# Mutating a nanobody against the anti-sigma F factor antagonist

The surface this nanobody covers on the anti-sigma F factor antagonist, a protein from Bacillales Family X. Incertae Sedis, spans helices and their neighboring loops. Much of it is hydrophobic, with polar and charged side chains mixed in.

Target sequence: MFALETEKRDQVLIVRLSGELDHHTAPELRTALDRAIDGDGVRDIVLNLSALSFMDSSGIGVLLGRYKKVQSVGGRLVVCGLGPTVRRIFELAGLLKILTVAASEAEALDALGVA

Starting nanobody: QVKLEESGGGLVQAGRSLRLSCAASEHTSNILITGWFRQAPGKERESVAVIYTFVGSTSYADSVKGRFTISRDNAKKTLYLQMNSLKPEDTAVYYCAALDFRSLGYDSWGQGTQVTVSS

Structure prediction before any mutation:
Amino acid sequence: MFALETEKRDQVLIVRLSGELDHHTAPELRTALDRAIDGDGVRDIVLNLSALSFMDSSGIGVLLGRYKKVQSVGGRLVVCGLGPTVRRIFELAGLLKILTVAASEAEALDALGVA
Amino acid sequence: QVKLEESGGGLVQAGRSLRLSCAASEHTSNILITGWFRQAPGKERESVAVIYTFVGSTSYADSVKGRFTISRDNAKKTLYLQMNSLKPEDTAVYYCAALDFRSLGYDSWGQGTQVTVSS
């Protein structure tokens, strides 16, 4: 079952997804990230996908749209915790050419320069 | 039941052009029509062109670079292959293929459209 959990640290939002990110669930992610960027002063996003088992084109679209939105406010989006299935989807969709991927939340936060 | 349907093939003289189209019978986020493949008689199916729509890049077989152009209409979810300066060596059945996000591969194919290029 899809779940979205967040943890805010100053201007960084850590987002943890579980389940499947598809056309049914992608709108929830879009809404949560838009609210954080537009209304809550979030600049950088760490997207932890370690509990995500599947992603389709709808999920990719929301992810890339928010990646571009974060860039537009001068921030960065870092993805972490890719399991084998989601990593393969990233490879086939060409996302590894664009997105910054870290092994863990700790490494993602280090890449962003936060403690 | 998603079916892929290719169209636009035919018999043409060398040096001429054809435009192939591919559409799905219904739209679903579980598949992405993203590639053209071809198979000549007695040969293995080979990749012709792939579009990585999300990242804005394309990949072509060396034999078609500069002559063929892959494109996608995202609103119609239709994949195109513009084939210019056709050669007899391009004669083949052309297939579109979809990335299936569940199987992580190109296991959805159309029935193909024949392209025959006469000298």

All three binding loops take part at the start. In CDR1, Ser29 hydrogen bonds to target Asp56 and Ser57. In CDR2, Phe54 lies against target Ser57, Ile60 and Leu64, and Val55 against Gly94 and Ile98. CDR3 contributes hydrophobic Leu99, Phe101 and Leu104, plus a salt bridge from Arg102 to target Glu20. Note that the target has its own Phe54.

Every structure here is predicted, and every binding outcome is computed from those models rather than measured. Each candidate is made from the best design so far and compared with it.

## Asn30Tyr

Asn30 in CDR1 only grazes target Phe54 and Asp56. What does a tyrosine do here?

Prediction: The modelled interaction gets stronger, and Asn30Tyr is carried forward. Tyr30 has no steady contact itself, but binder Tyr52 gains target Ala93, Gly94 and Lys97, while binder Ser29 and Phe101 lose some contacts. The benefit may come indirectly, from a shifted pose.

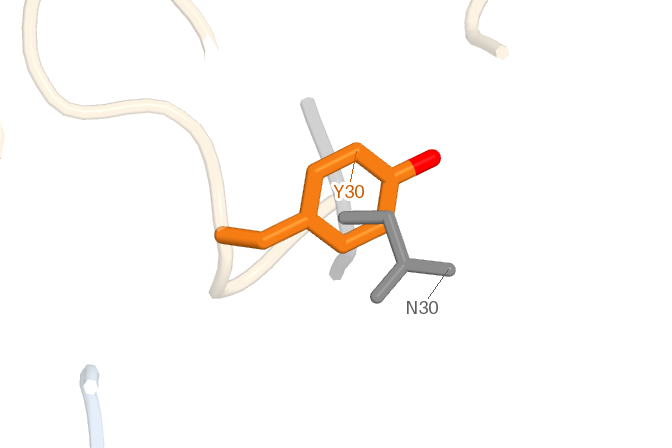
Asn30Tyr, with the old binder laid onto the new pose; close-ups show old side chains in gray, new ones in orange and target residues, when near enough, in blue. The close-ups each come from a single predicted structure, whose polar contacts are dashed; some don't hold up in repeat predictions, and the text doesn't count them.

## Tyr52Ala

Tyr52 in CDR2 now rests on target Leu92, Ala93, Gly94 and Lys97. What happens when it shrinks to alanine?

Prediction: This candidate is expected to be a weaker binder. Ala52 reaches only target Ala93. Binder Ser29 and Phe101 recover their earlier contacts, but apparently these cannot replace the ring's broad coverage.

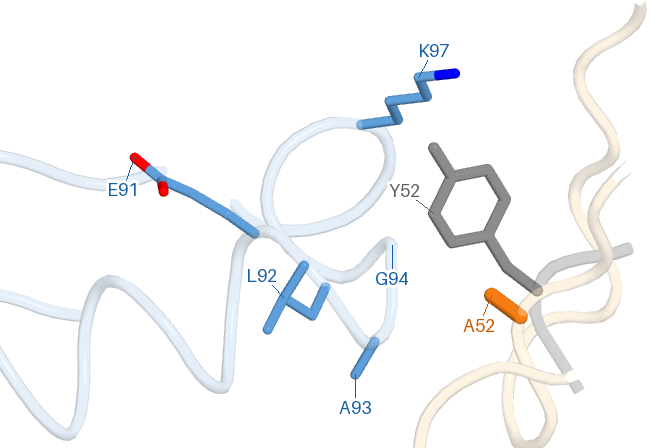
Tyr52Ala beside target Glu91, Leu92, Ala93, Gly94 and Lys97.

## Ser29Pro and Leu99Asp

Binder Ser29 brushes target Ser57, and Leu99 in CDR3 leans on target Leu92. How do proline and aspartate fare?

Prediction: A large predicted loss, with no reliable pose. Proline lacks serine's hydrogen bond donors, and aspartate brings a charge to a hydrophobic contact. Either could be responsible.

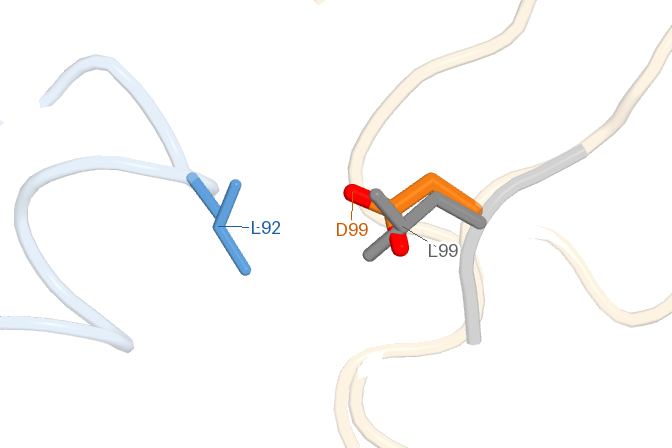
Leu99Asp near target Leu92, with the variant laid onto the earlier pose.

## Phe101Ala

The ring of Phe101 in CDR3 meets target Phe54 and Asp56. What if only a methyl group remains?

Prediction: The modelled interaction gets much weaker, and the binder cannot be placed with confidence. With the loops as they currently stand, the ring may help to seat CDR3.

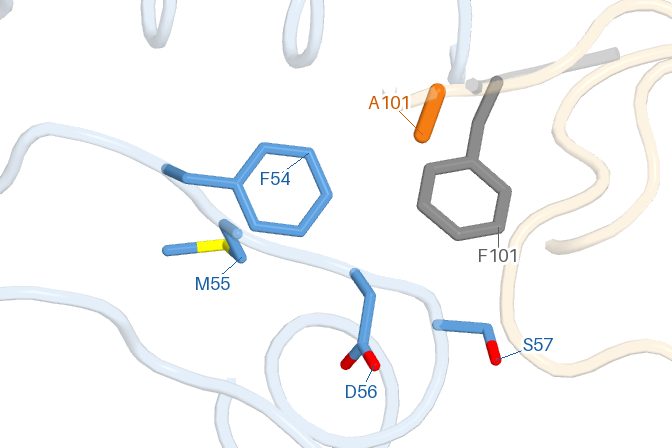
Phe101Ala with target Phe54, Met55, Asp56 and Ser57.

## Val55Phe

Val55 in CDR2 touches target Leu64, Gly94 and Ile98. How does this hydrophobic patch take a phenylalanine?

Prediction: The result is a predicted loss. Phe55 keeps those partners and adds target Ala93 and Leu95. Binder Ser29 and Phe101 regain contacts, while Tyr52 loses target Lys97. The extra bulk may displace CDR2, so touching more need not mean fitting better.

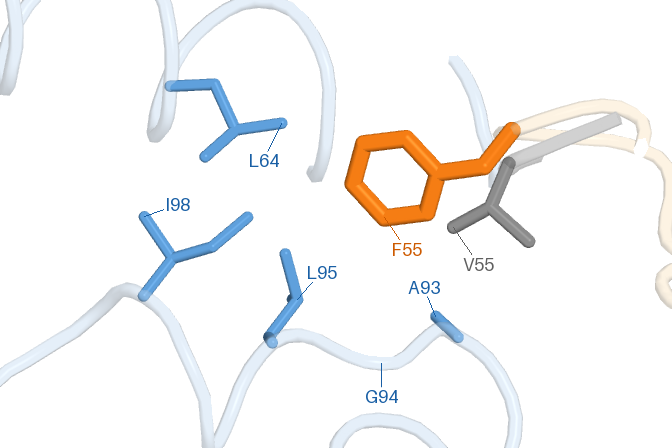
Val55Phe among target Leu64, Ala93, Gly94, Leu95 and Ile98, with the old binder laid onto the new pose.

## Ile33Leu

Ile33 in CDR1 sits against target Leu92. What comes of swapping it for its isomer?

Prediction: A weaker binder is expected, and its pose is uncertain. Leucine branches farther from the backbone than isoleucine, which suggests that shape matters here as well as hydrophobicity.

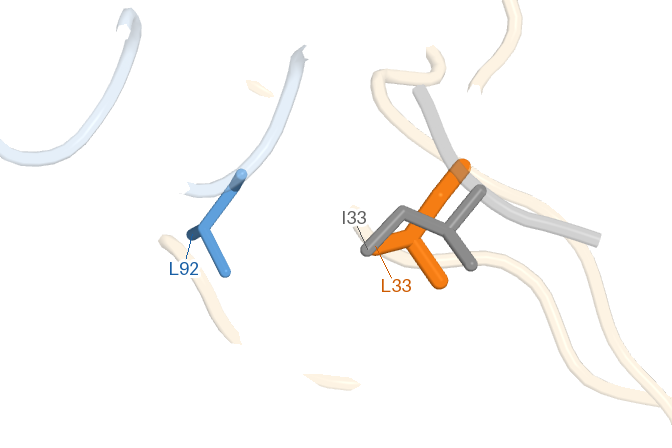
Ile33Leu next to target Leu92.

## Leu104Ile

Leu104 in CDR3 contacts target Arg88 and Leu92. What does the opposite swap do here?

Prediction: The modelled interaction weakens, leaving no dependable pose to inspect. Branching next to the backbone may fit less well against this target helix.

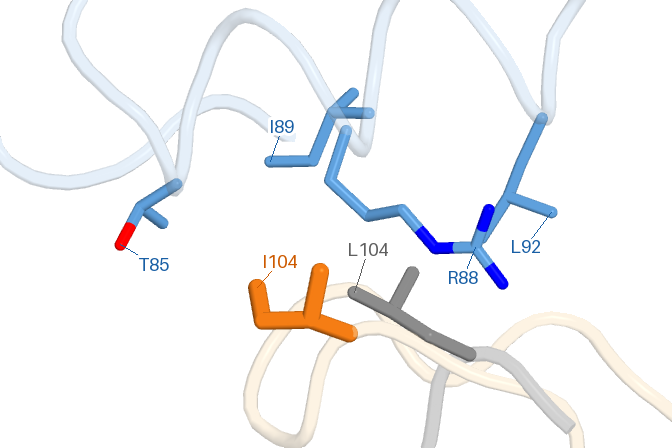
Leu104Ile with target Thr85, Arg88, Ile89 and Leu92.

## Thr34Met and Phe54Ile

Thr34 in CDR1 has no steady partner, while the binder's Phe54 covers target Ser57, Ile60 and Leu64. How do methionine and isoleucine compare?

Prediction: Together they give a predicted loss. Met34 also makes no lasting contact, Ile54 keeps only target Ile60, and binder Tyr52 loses target Lys97. Thinner CDR2 packing is a plausible cause, though Met34 could contribute.

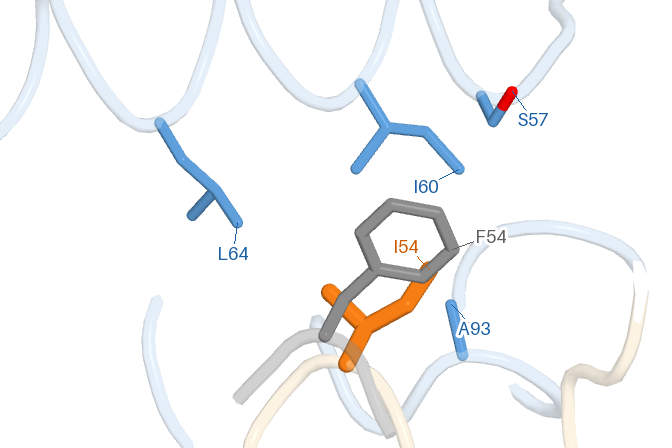
Binder Phe54Ile facing target Ser57, Ile60, Leu64 and Ala93.

## Leu32Arg, Tyr52Trp and Leu104Val

All three binder residues touch target Leu92. Leu32 also meets target Ala93, Tyr52 reaches Ala93, Gly94 and Lys97, and Leu104 meets Arg88. What follows from changing them together?

Prediction: This candidate is expected to be a much weaker binder, and no trustworthy pose emerges. A new charge, a bigger ring and a shorter side chain may disrupt packing around target Leu92, but their effects cannot be separated.

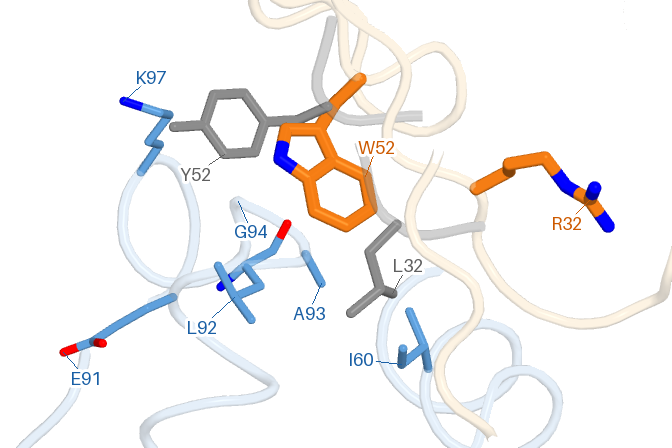
Tyr52Trp and Leu32Arg laid onto the earlier pose, near target Ile60, Leu92, Ala93 and Lys97.

## Phe101Pro

Binder Phe101 still lies on target Phe54 and Asp56. What does proline do in its place?

Prediction: The modelled interaction gets weaker. Pro101 keeps target Phe54, which binder Arg102 now also touches. Binder Leu32 trades target Ala93 for Ile89, and Tyr52 loses target Ala93 and Gly94. Proline's constrained backbone may shift the binder at CDR2's expense.

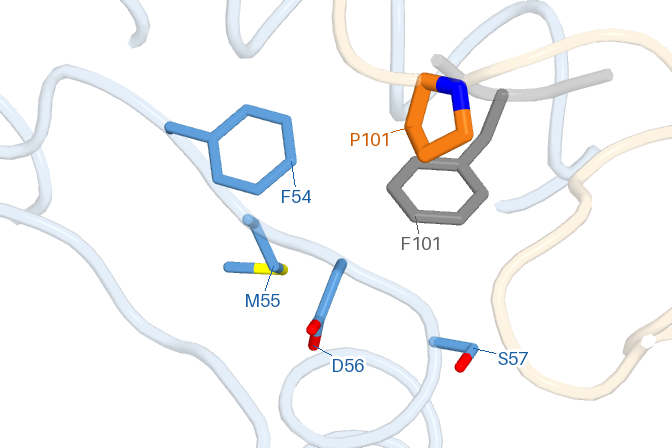
Phe101Pro beside target Phe54, Met55, Asp56 and Ser57.

## Leu32Tyr and Ile33Leu

In CDR1, Leu32 touches target Leu92 and Ala93, and Ile33 shares Leu92. How does a tyrosine and leucine pair perform?

Prediction: The predicted loss is large, and the pose is unresolved. Ile33Leu was already unfavorable alone, and the bulkier tyrosine may add crowding.

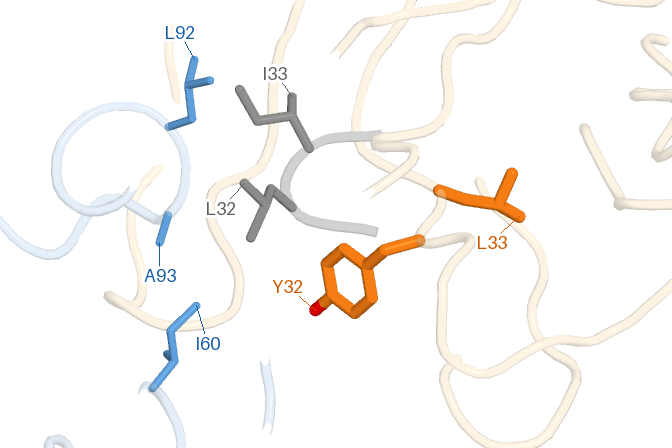
Leu32Tyr and Ile33Leu laid onto the earlier pose, with target Ile60, Leu92 and Ala93.

## Ile33Phe and Phe101Asn

Binder Ile33 contacts target Leu92, and binder Phe101 contacts target Phe54 and Asp56. What if the first gains a ring and the second swaps its ring for an amide?

Prediction: A far weaker binder is expected, with no convincing placement. Phenylalanine may be too bulky at position 33, or asparagine too polar at 101, or both.

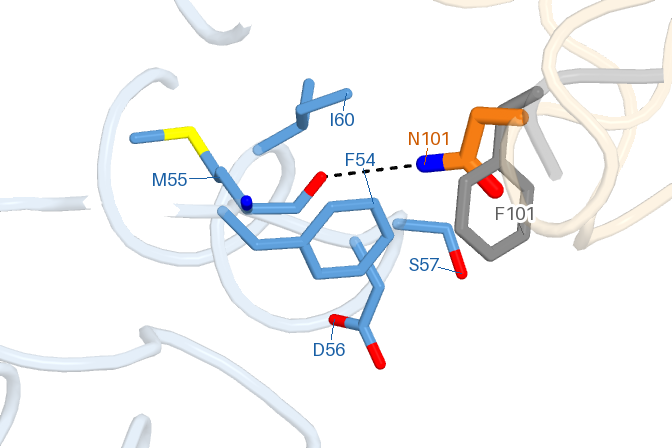
Phe101Asn with target Phe54, Met55, Asp56, Ser57 and Ile60.

## Phe54Val, Val55Ile and Phe101Ala

Binder Phe54 covers target Ser57, Ile60 and Leu64, Val55 meets target Leu64, Gly94 and Ile98, and Phe101 meets target Phe54 and Asp56. What happens when both binder rings go and the valine grows?

Prediction: A large predicted gain, and all three mutations are carried forward. Val54 touches target Ser57 and Ile60, Ile55 touches Gly94, and Ala101 touches the target's Phe54. Binder Leu32 and Tyr52 give up some packing, but Ser29 now hydrogen bonds to target Asp56 and Ser57, including a backbone-to-backbone bond with the latter.

Removing both rings may let CDR1 settle against the target. No single mutation can take the credit, and since Phe101Ala alone was a large predicted loss, its effect seems to depend on context.

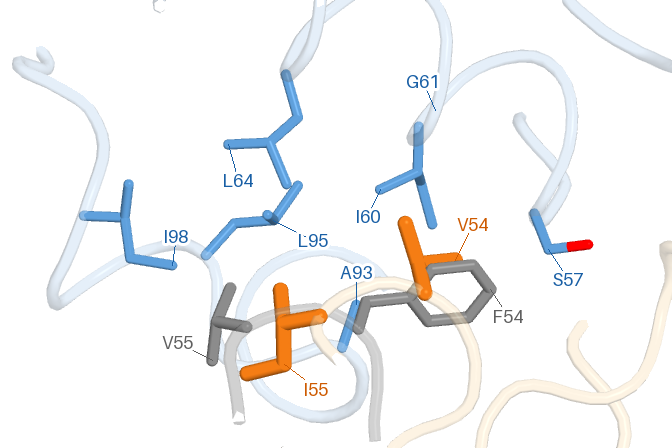
Val55Ile and Phe54Val near target Ser57, Ile60, Leu64, Leu95 and Ile98.

## Arg102Phe

Arg102 in CDR3 forms a salt bridge with target Glu20 and lies along target Phe54. How does an uncharged ring compare?

Prediction: The modelled interaction becomes far weaker, without a reliable pose. Phenylalanine cannot pair with glutamate, so the missing salt bridge is a likely cause.

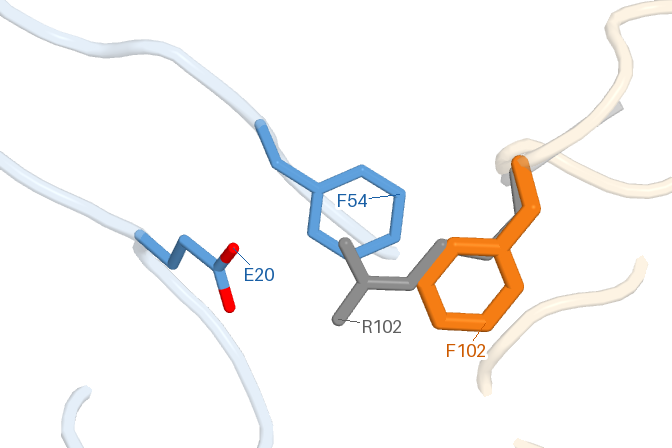
Arg102Phe with target Glu20 and Phe54.

## Ile33Val

Binder Ile33 still rests on target Leu92. What is the effect of trimming one carbon?

Prediction: This candidate is expected to be a stronger binder, so Ile33Val stays. Val33 only skims target Leu92, while binder Tyr52 regains target Gly94. Unlike leucine, valine keeps the branch beside the backbone, and its smaller size may let neighboring residues settle.

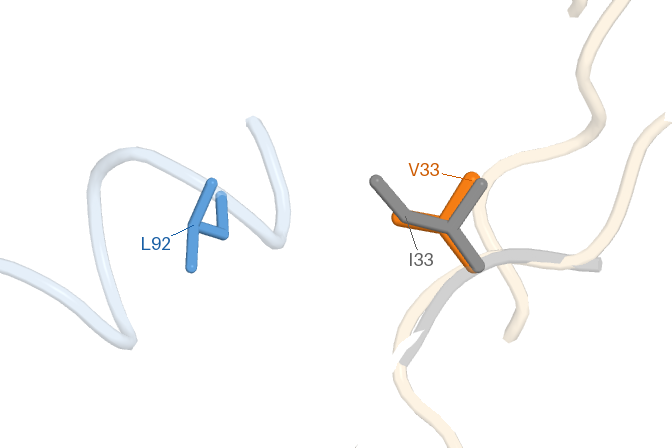
Ile33Val next to target Leu92.

## Ala101Trp and Arg102Ser

Binder Ala101 and Arg102 both touch target Phe54, and the arginine pairs with target Glu20. What do tryptophan and serine make of this site?

Prediction: They bring a large predicted loss and an uncertain pose. Serine cannot form the salt bridge, and tryptophan may overfill the space, though neither effect is isolated here.

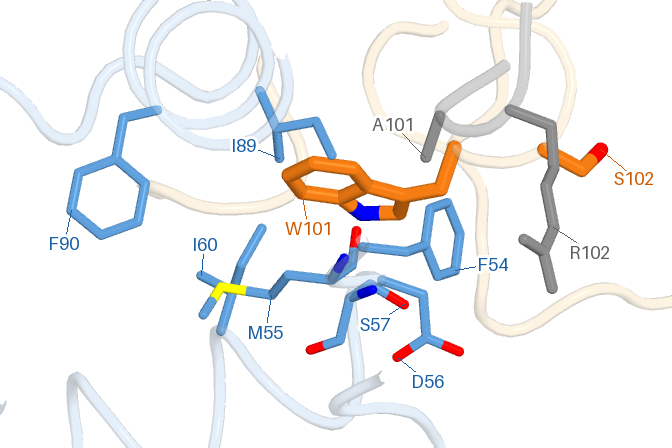
Ala101Trp and Arg102Ser laid onto the earlier pose, near target Phe54, Asp56, Ile60, Ile89 and Phe90.

## Asp100Ser and Ser103Thr

Neither Asp100 nor Ser103 in CDR3 touches the target steadily. What happens when one loses its charge and the other gains a methyl group?

Prediction: The modelled interaction gets stronger, and both mutations are kept. Neither new residue has a steady target partner, so the contacts do not explain the result.

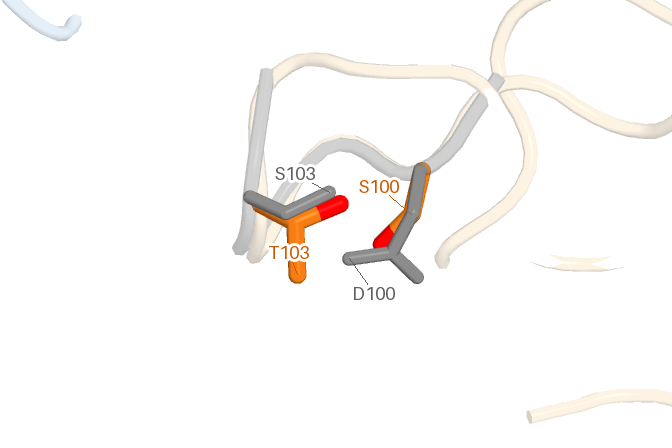
Asp100Ser and Ser103Thr, with no target residue near enough to draw.

## What this target wants from a binder

The best design overall carries Asn30Tyr, Ile33Val, Phe54Val, Val55Ile, Asp100Ser, Phe101Ala and Ser103Thr. It is expected to be a much stronger binder than the starting nanobody, and its interface is predicted with confidence.

Final nanobody: QVKLEESGGGLVQAGRSLRLSCAASEHTSYILVTGWFRQAPGKERESVAVIYTVIGSTSYADSVKGRFTISRDNAKKTLYLQMNSLKPEDTAVYYCAALSARTLGYDSWGQGTQVTVSS

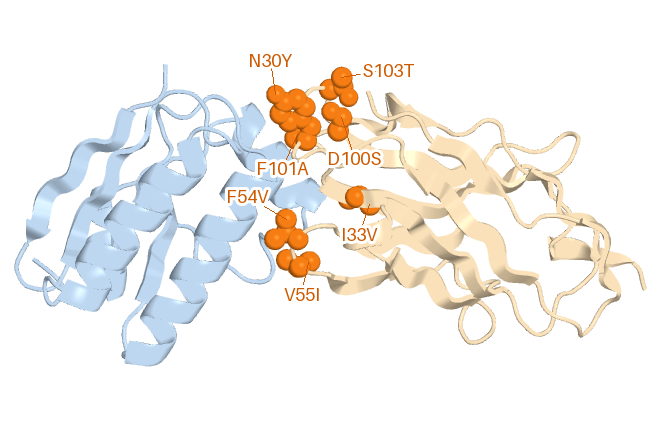
The whole final complex, with the target pale blue, the binder pale orange and side chains that differ from the start as orange spheres.

The predictions favor hydrophobic cover around target Leu92. Binder Tyr52 spans target Leu92, Ala93 and Gly94, Leu99 meets Leu92, and Leu104 lies across Arg88, Ile89 and Leu92, with binder Leu32 on target Ile89. An aromatic ring at position 52 and leucines at the other three appear to suit this patch, along with a small, beta-branched valine at binder position 33.

They also favor two polar anchors: Ser29, hydrogen bonded to target Asp56 and Ser57, and Arg102, paired with target Glu20. Elsewhere, compact binder side chains do well as a set, with Val54 on target Ser57 and Ile60, Ile55 on Gly94 and Ile98, and Ala101 on the target's Phe54. In the final model, binder Tyr30 also lies against target Phe54 and Asp56.

The predictions argue against replacing Arg102, stripping the ring from Tyr52, or placing phenylalanine at binder position 55, leucine at 33 or isoleucine at 104. Charges at binder positions 32 and 99 look unfavorable too, though they appear only alongside other mutations. Shrinking Phe101 is disfavored alone but favored together with the two CDR2 mutations, so these positions are best judged as a group.